The target is the Activator of Hsp90 ATPase homologue 1/2-like C-terminal domain-containing protein from Bacteroidota.

Target sequence: MEAVSFFPKLCTNTSAMTIEKTIEINTAPAKVWRVFTDPAVTKEMGGEYVSGWEPGSSFGWKGPDGNMYSNGVILELIPEQLLKHSLLEVQDPEILLSVITYQLIPHQDATLLAAKEELNYEVTEEQLRDAIEGWEIALRAVKDLAEKI

Starting minibinder: MRYLKISRFLFFIIYKQALAARNRGSSAAIPLSARFSESDRKTLEFDGDRFDFSDDDDDDDFDDDDEVSFPLSPDEVIEIFRSFRKRYKERLSQ

Predicted structure:
Amino acid sequence: MEAVSFFPKLCTNTSAMTIEKTIEINTAPAKVWRVFTDPAVTKEMGGEYVSGWEPGSSFGWKGPDGNMYSNGVILELIPEQLLKHSLLEVQDPEILLSVITYQLIPHQDATLLAAKEELNYEVTEEQLRDAIEGWEIALRAVKDLAEKI
Amino acid sequence: MRYLKISRFLFFIIYKQALAARNRGSSAAIPLSARFSESDRKTLEFDGDRFDFSDDDDDDDFDDDDEVSFPLSPDEVIEIFRSFRKRYKERLSQ
Repeated sequence: MEAVSFFPKLCTNTSAMTIEKTIEINTAPAKVWRVFTDPAVTKEMGGEYVSGWEPGSSFGWKGPDGNMYSNGVILELIPEQLLKHSLLEVQDPEILLSVITYQLIPHQDATLLAAKEELNYEVTEEQLRDAIEGWEIALRAVKDLAEKI
Repeated sequence: MRYLKISRFLFFIIYKQALAARNRGSSAAIPLSARFSESDRKTLEFDGDRFDFSDDDDDDDFDDDDEVSFPLSPDEVIEIFRSFRKRYKERLSQ
């Protein structure tokens, strides 16, 4: 009786640790979307996402050196509105690190970009604070690029 | 910290890989290469940084191809991130 194979990584072992950060970006959702999807734009962030751009396809960041720096799968995609993807360990893609959700919400002439990361591993209080500040810095980078294209 | 030419966004993605590896007790090298310029200037050419790093993005340094690179450990990635975070927050508060 091999019940172990049925308890998937998602159902009983998921961490309750969740990070949510929102930033206002003073441009339209279409331009914010290009910061994630358009290689002519993403080159300014040091590479591009390589993906089939549909649920179930792979989703990873390829650097200018040709190396993959992240690994994941698209879980949900609604153009210019929602990108949800897993973050898998690059050297062991059977290990789920987190699930990341980006939502783009029109707000007058601007966009609210909401990022959520659901961690699948335990972190210390200091590590959590570092990760929260990391999200703030990362979202500002997206904002700065979206507003200048 | 060492010279690192990378965007804020990408480095945070790599930081997540390093943090998870450290929390599993792994010391396996992260494929991110640290590059050192001849000047050995630390954190001066961090692209996407609004403290003037964006001014360096028009073919910013012909010496980049001459730099020595090597893989980083999870601990090294975490320490670089913390040094950058500290510096970045200090400049924002001025």

All structures and changes in binding here come from a computational model that assesses predicted interfaces, and none is measured.

## Trial 1: two arginines

Would Arg8→Ile with Arg85→His make the binder better or worse at binding the target? Worse, the model predicts, so the starting design remains the reference, the best design so far.

On the binder's first helix, Ile8 still touches target Ile137 but gives up arginine's salt bridge to Asp144. On the second, His85 trades salt bridges to target Asp130 and Glu133 for a hydrogen bond to Glu133. Removing positive charges that face this acidic surface probably explains the loss.

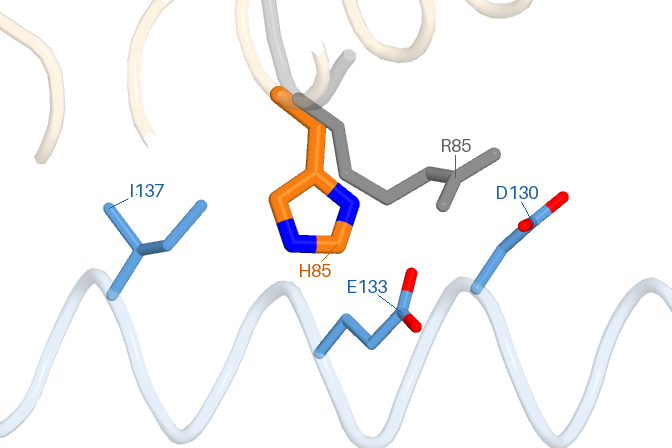
Arg85→His beside target Asp130, Glu133 and Ile137, with the old side chain gray, the new one orange and target residues blue. Here and below, any dashes link polar atoms that lie close in one sampled model; the discussion ignores those that don't recur across predictions.

## Trial 2: two phenylalanines

Is the variant with Phe9→Leu and Phe12→Tyr affinity-enhancing, affinity-reducing or neutral? It is predicted to be strongly affinity-reducing, with no reliable bound structure.

In the reference, binder Phe9 sits against target Phe36, Met45, Ala138 and Val142, and binder Phe12 against Ala131, Gly134, Trp135 and Ala138. Leucine may underfill the first hydrophobic site, or tyrosine's hydroxyl may crowd the second.

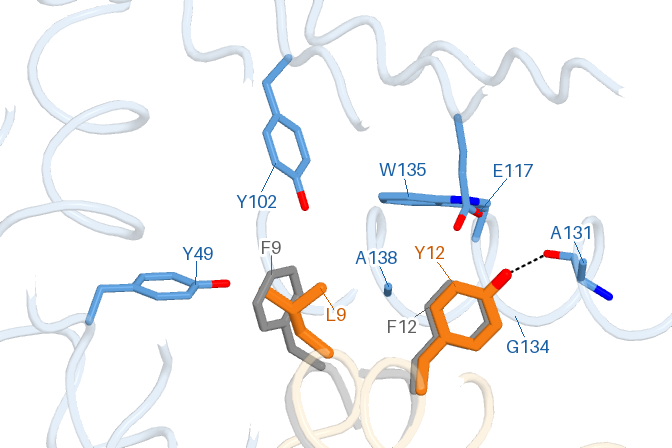
Phe9→Leu and Phe12→Tyr, with target residues including Tyr49, Trp135 and Ala138.

## Trial 3: along the helices

Does the binder gain or lose affinity with Leu10→Met, Lys16→Phe, Ala20→Met and Leu92→Ser? It loses a great deal in the prediction, and its placement becomes uncertain.

Binder Leu10 originally meets target Trp61 and Tyr69, Lys16 meets Leu87 and Glu117, and Ala20 meets Leu97 and Tyr121. Binder Leu92 has no consistent contact. Extra bulk at 16 or 20 could keep the first helix from seating.

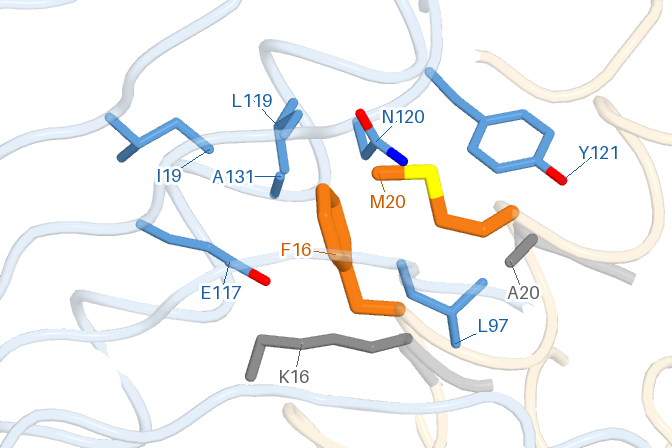
Lys16→Phe and Ala20→Met near target Leu97, Glu117 and Tyr121.

## Trial 4: positions 10, 15 and 16

Do Leu10→Glu, Tyr15→Phe and Lys16→Gln help the binder stick? Yes, predicted binding improves, and this variant becomes the reference.

Binder Glu10 keeps leucine's contacts with target Trp61 and Tyr69 and adds a hydrogen bond to Trp61, whose ring NH suits a carboxylate. Binder Phe15 settles onto target Asp130 and Ala131, which tyrosine only grazed. Binder Gln16 stays against target Leu87 and hydrogen-bonds to Glu117. Any of the three could contribute.

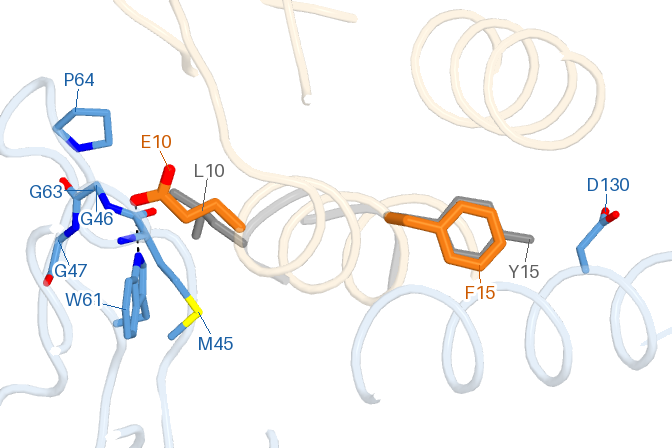
Leu10→Glu and Tyr15→Phe, with target residues including Gly46, Trp61 and Asp130.

## Trial 5: positions 22 and 88

Do Arg22→Lys and Tyr88→His weaken or strengthen the binder's grip? Neither: the computed grip is essentially unchanged, and the reference stays.

Either side chain at binder position 22 only brushes target Gln127. Binder His88 loses tyrosine's contact with target Ile137, and binder Lys89 loses its salt bridge to Glu133, suggesting that both interactions are dispensable here.

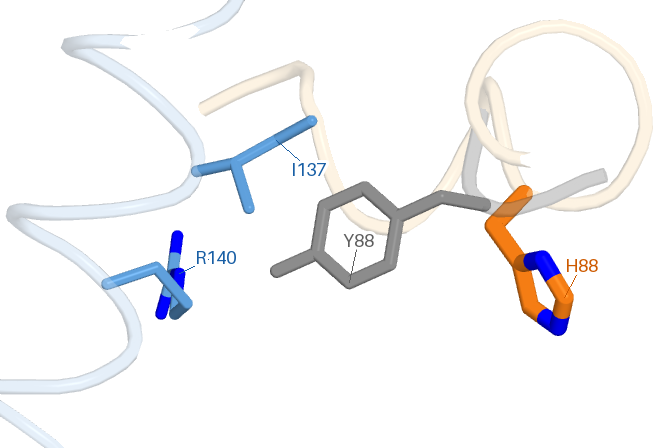
Tyr88→His near target Ile137 and Arg140.

## Trial 6: positions 10, 20 and 32

Would Glu10→Arg, Ala20→Val and Leu32→Lys leave the binder better or worse at holding the target? Far worse, by prediction, with no dependable binding arrangement.

Arginine cannot accept the hydrogen bond that binder Glu10 takes from target Trp61. Branched valine may crowd target Leu97 and Tyr121, while lysine puts a charge where Leu32, on a binder strand, rests against target Tyr69. These possible costs cannot be separated.

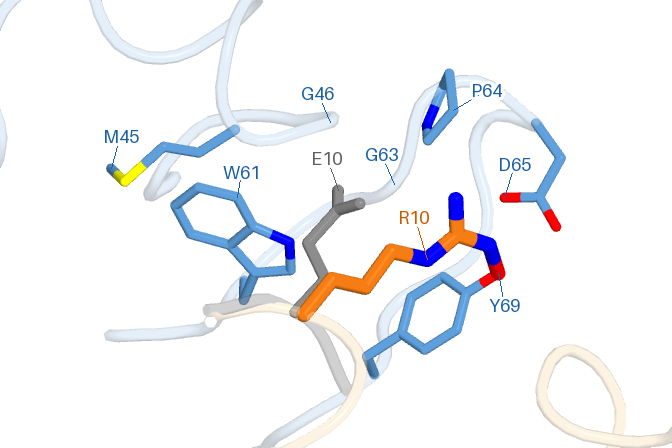
Glu10→Arg near target Met45, Trp61 and Tyr69.

## Trial 7: positions 7, 10 and 81

How would you classify the effect on affinity of Ser7→Lys, Glu10→Met and Phe81→Thr? The model finds it affinity-reducing.

Lys7, in a binder loop, touches target Glu44, Met45 and Gly46 but lacks serine's hydrogen bond to the Met45 backbone. Binder Met10 bonds to that backbone through its own, yet loses target Trp61. Binder Thr81 gives up phenylalanine's packing against target Asp130, Gly134 and Ile137. The new contacts apparently fail to compensate.

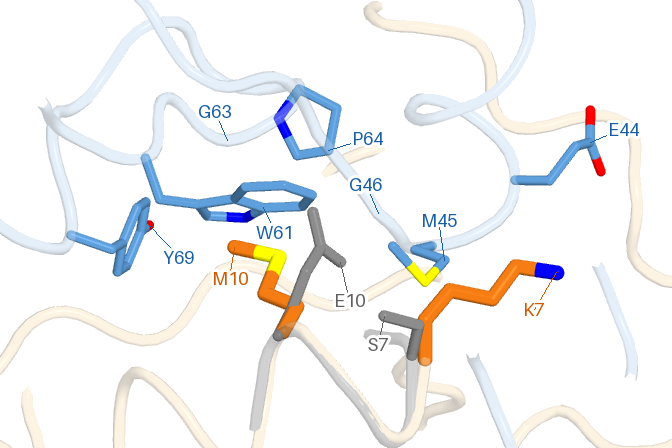
Ser7→Lys and Glu10→Met near target Glu44, Met45, Trp61 and Tyr69.

## Trial 8: aromatic side chains

Is affinity gained or lost with Phe12→Val, Phe15→Trp and Phe81→Tyr? Much of the predicted affinity is lost.

Binder Val12 touches target Gly134, Ile137 and Ala138 but no longer reaches Trp135. Binder Trp15 keeps the same partners, while Tyr81 replaces packing with hydrogen bonds to the target backbone at Asp130 and Gly134. Glycine and alanine leave room for a flat ring on this target helix, so losing the ring at 12 is a plausible cause.

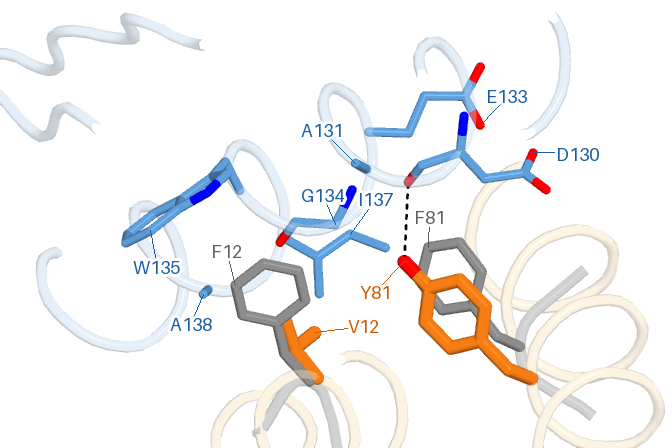
Phe12→Val and Phe81→Tyr along target Asp130, Gly134, Trp135 and Ala138.

## Trial 9: shifting charges

Does the binder stick better with Phe9→Arg, Phe15→Glu, Gln17→Glu and Arg85→Leu? No, modelled binding is much worse, and no trustworthy complex emerges.

Binder Arg9 would bring charge among target Met45, Tyr49, Trp61 and Val142. Binder Glu15 could repel target Asp130, just as Leu85 removes the salt bridges to Asp130 and Glu133. Binder Glu17 also lacks the amide with which glutamine can donate hydrogen bonds to the target backbone at Leu88 and Val90.

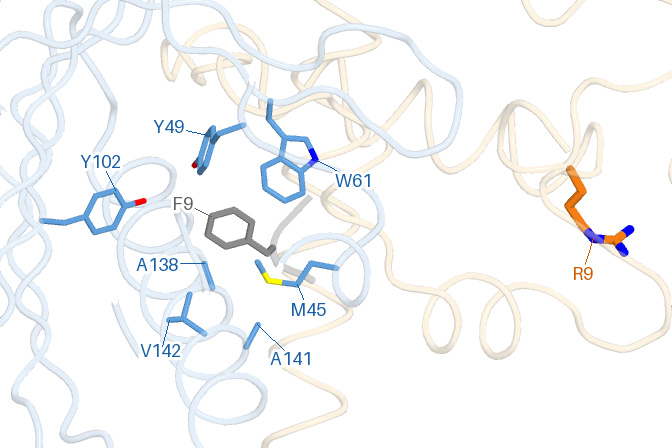
Phe9→Arg, laid onto the reference's pose, among target Met45, Tyr49, Trp61 and Val142.

## Trial 10: positions 9, 15 and 29

What do Phe9→Glu, Phe15→Glu and Ala29→Phe do to the grip? They are predicted to weaken it.

Binder Glu9 keeps target Met45 and Trp61 and hydrogen-bonds to Tyr49, but loses Val142. Binder Glu15 only skims target Asp130 and Gly134, and Phe29, in a loop, finds no lasting partner. Lost ring packing probably matters, although the contacts do not explain why glutamate at 9 still allows a bound structure when the leucine and arginine variants do not.

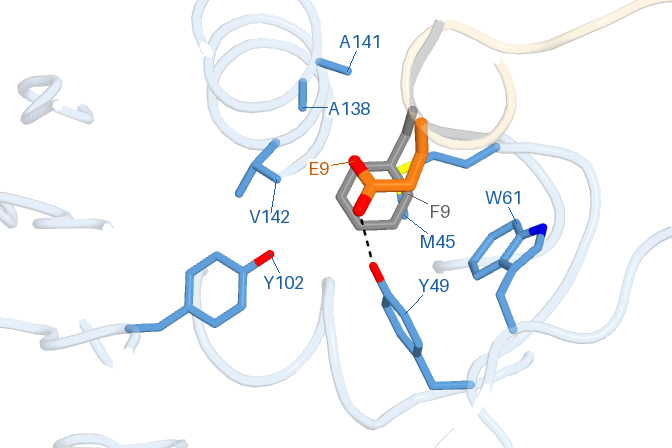
Phe9→Glu among target Met45, Tyr49, Trp61 and Val142.

## Trial 11: positions 10, 13, 19 and 32

Would the binder hold the target better or worse with Glu10→Tyr, Ile13→Trp, Leu19→Asn and Leu32→Arg? Far worse in the model, which cannot place the binder reliably.

Binder Glu10 and Ile13 both lie against target Trp61 and Tyr69, where two large rings may not fit. The other mutations put polar groups where binder Leu19 meets target Tyr121 and Gln127, and Leu32 meets Tyr69.

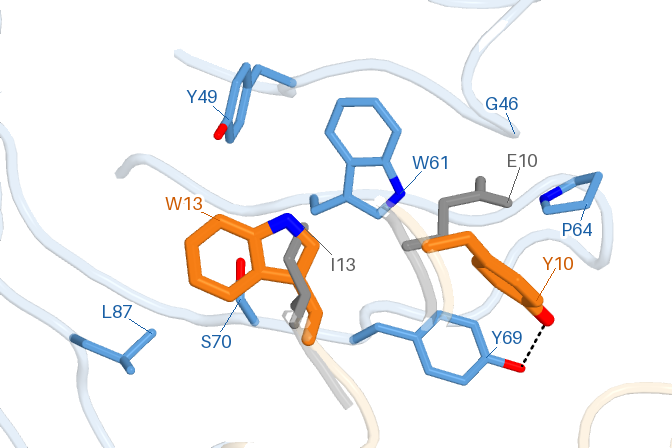
Glu10→Tyr and Ile13→Trp near target Trp61, Tyr69 and Ser70.

## Trial 12: positions 6, 16 and 24

Are Ile6→Trp, Gln16→His and Arg24→Asn together affinity-enhancing, affinity-reducing or neutral? They are computed to be strongly affinity-reducing.

Binder position 6 makes no consistent contact with the target. His16 keeps the hydrogen bond to target Glu117 but exchanges Leu87 for Trp135, and the shorter Asn24 loses the salt bridge to target Glu89. Binder Glu10 also leaves target Trp61 and Tyr69, suggesting a disturbance beyond the mutated sites.

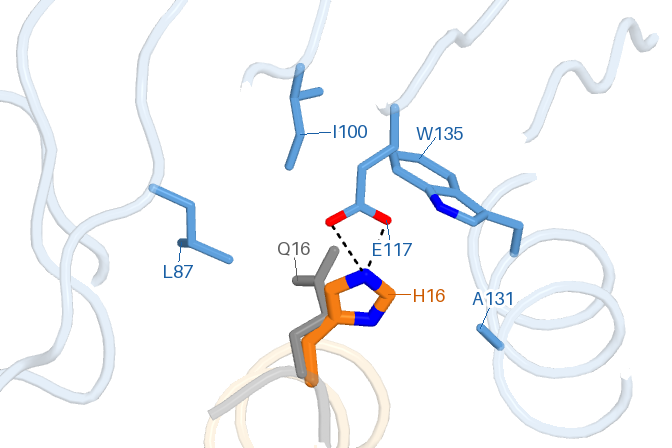
Gln16→His near target Leu87, Glu117 and Trp135.

## Trial 13: positions 17 and 85

Does the variant with Gln17→Arg and Arg85→Lys gain or lose affinity? It gains predicted affinity and becomes the reference.

Binder Arg17 stays against target Val90, while its hydrogen bonding moves from the backbone of Leu88 and Val90 to that of Tyr69. Binder Lys85 preserves the salt bridges to target Asp130 and Glu133 that histidine and leucine cannot supply. Arginine's reach may help, but neither mutation is tested alone.

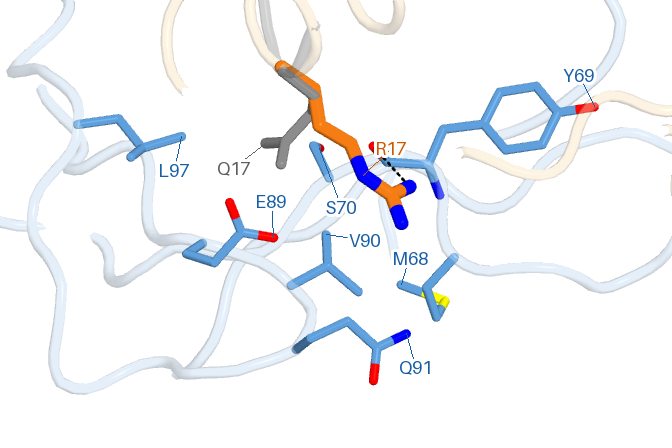
Gln17→Arg near target Tyr69, Glu89 and Val90.

## Trial 14: one helical turn

Do Glu10→Asn, Ile13→Pro and Ile14→Arg make the binder stick better? No, predicted binding falls sharply, leaving no credible bound structure.

All three original binder residues touch target Tyr69. Asparagine may be too short for Glu10's hydrogen bonds to target Trp61 and the Gly47 backbone. Proline tends to break helices, and arginine replaces a hydrophobic contact with a charged side chain.

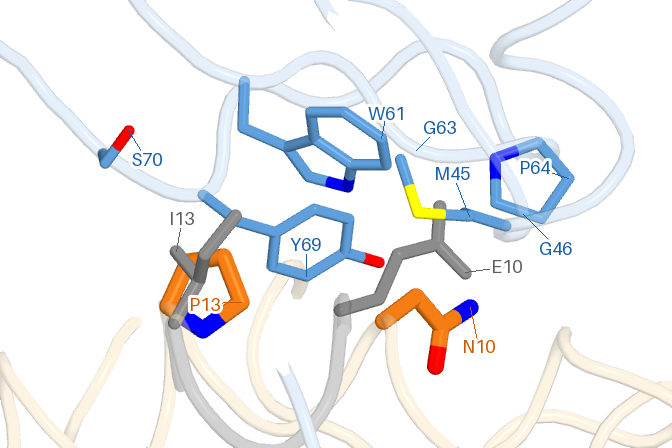
Glu10→Asn and Ile13→Pro near target Trp61, Tyr69 and Ser70.

## Trial 15: positions 21, 22, 31 and 89

Do Ala21→Leu, Arg22→Lys, Pro31→Lys and Lys89→Phe weaken or strengthen the grip? They strengthen it in the prediction, making this the new reference.

Binder Leu21 reaches target Glu89, which alanine does not. Binder Phe89 trades a salt bridge to target Glu133 for broader packing across Glu133, Glu136 and Ile137, and binder Tyr88 and Leu92 now meet target Arg140. Binder Lys22 and Lys31 make little or no contact, so added packing is the likelier explanation.

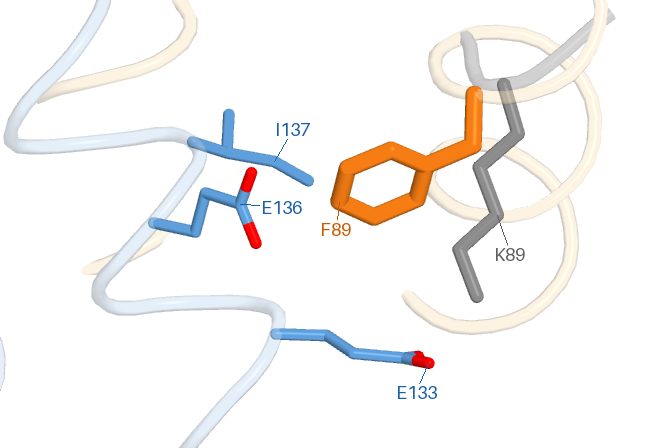
Lys89→Phe against target Glu133, Glu136 and Ile137.

## Trial 16: positions 7, 44 and 69

With Ser7→Pro, Leu44→Phe and Ser69→Thr, would the binder engage the target more tightly or less? Neither, the model predicts, so the reference stays.

Binder Pro7 rests against target Met45 and Gly46 without serine's hydrogen bond, while Phe44 and Thr69 make no consistent contact. Binder Glu10 and Arg17 lose their bonds to the target backbone at Gly47 and Tyr69, so those bonds seem not to be essential.

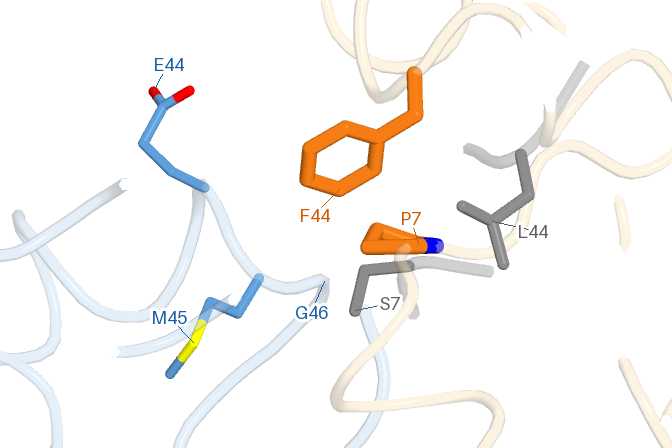
Ser7→Pro and Leu44→Phe, with target Glu44, Met45 and Gly46.

## What the predictions favor

The best design carries the mutations of trials 4, 13 and 15. It is predicted to bind far better than the start, with a confidently modelled interface.

Final sequence: MRYLKISRFEFFIIFQRALALKNRGSSAAIKLSARFSESDRKTLEFDGDRFDFSDDDDDDDFDDDDEVSFPLSPDEVIEIFRSFKKRYFERLSQ

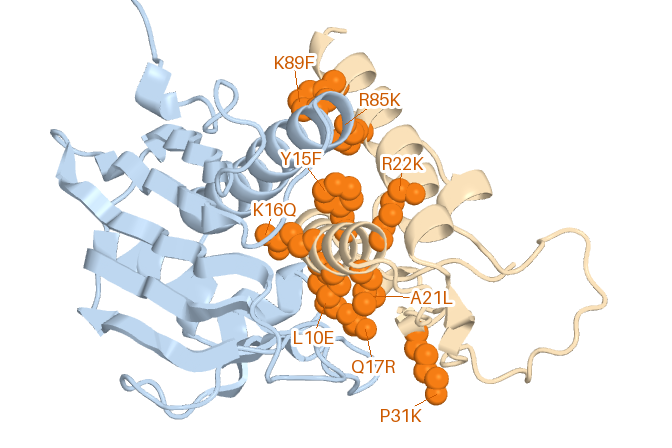
The final complex, with the target pale blue, the binder pale orange and side chains that differ from the start as orange spheres.

Since the mutations come in groups, preferences at single positions are inferences. On the binder's first helix, the predictions favor phenylalanine at 9, 12 and 15, filling the surface from target Met45 and Val142 to Trp135 and Ala131. They favor Glu10 bonding to target Trp61, Gln16 bonding to Glu117, Arg17 beside Val90 and a small alanine at 20. Hydrophobic side chains at binder positions 13, 14 and 32 cover target Tyr69, while leucines at 19 and 21 add packing.

Positive charges at binder positions 8, 82 and 85 complement target Asp144, Glu126, Asp130 and Glu133, and phenylalanines at 81 and 89 lie along the same target helix. The predictions discourage removing the charge at 8 or 85, replacing the rings at 9 and 12, adding bulk at 13, 16 or 20, placing charge at 32, and putting proline in the middle of the first helix.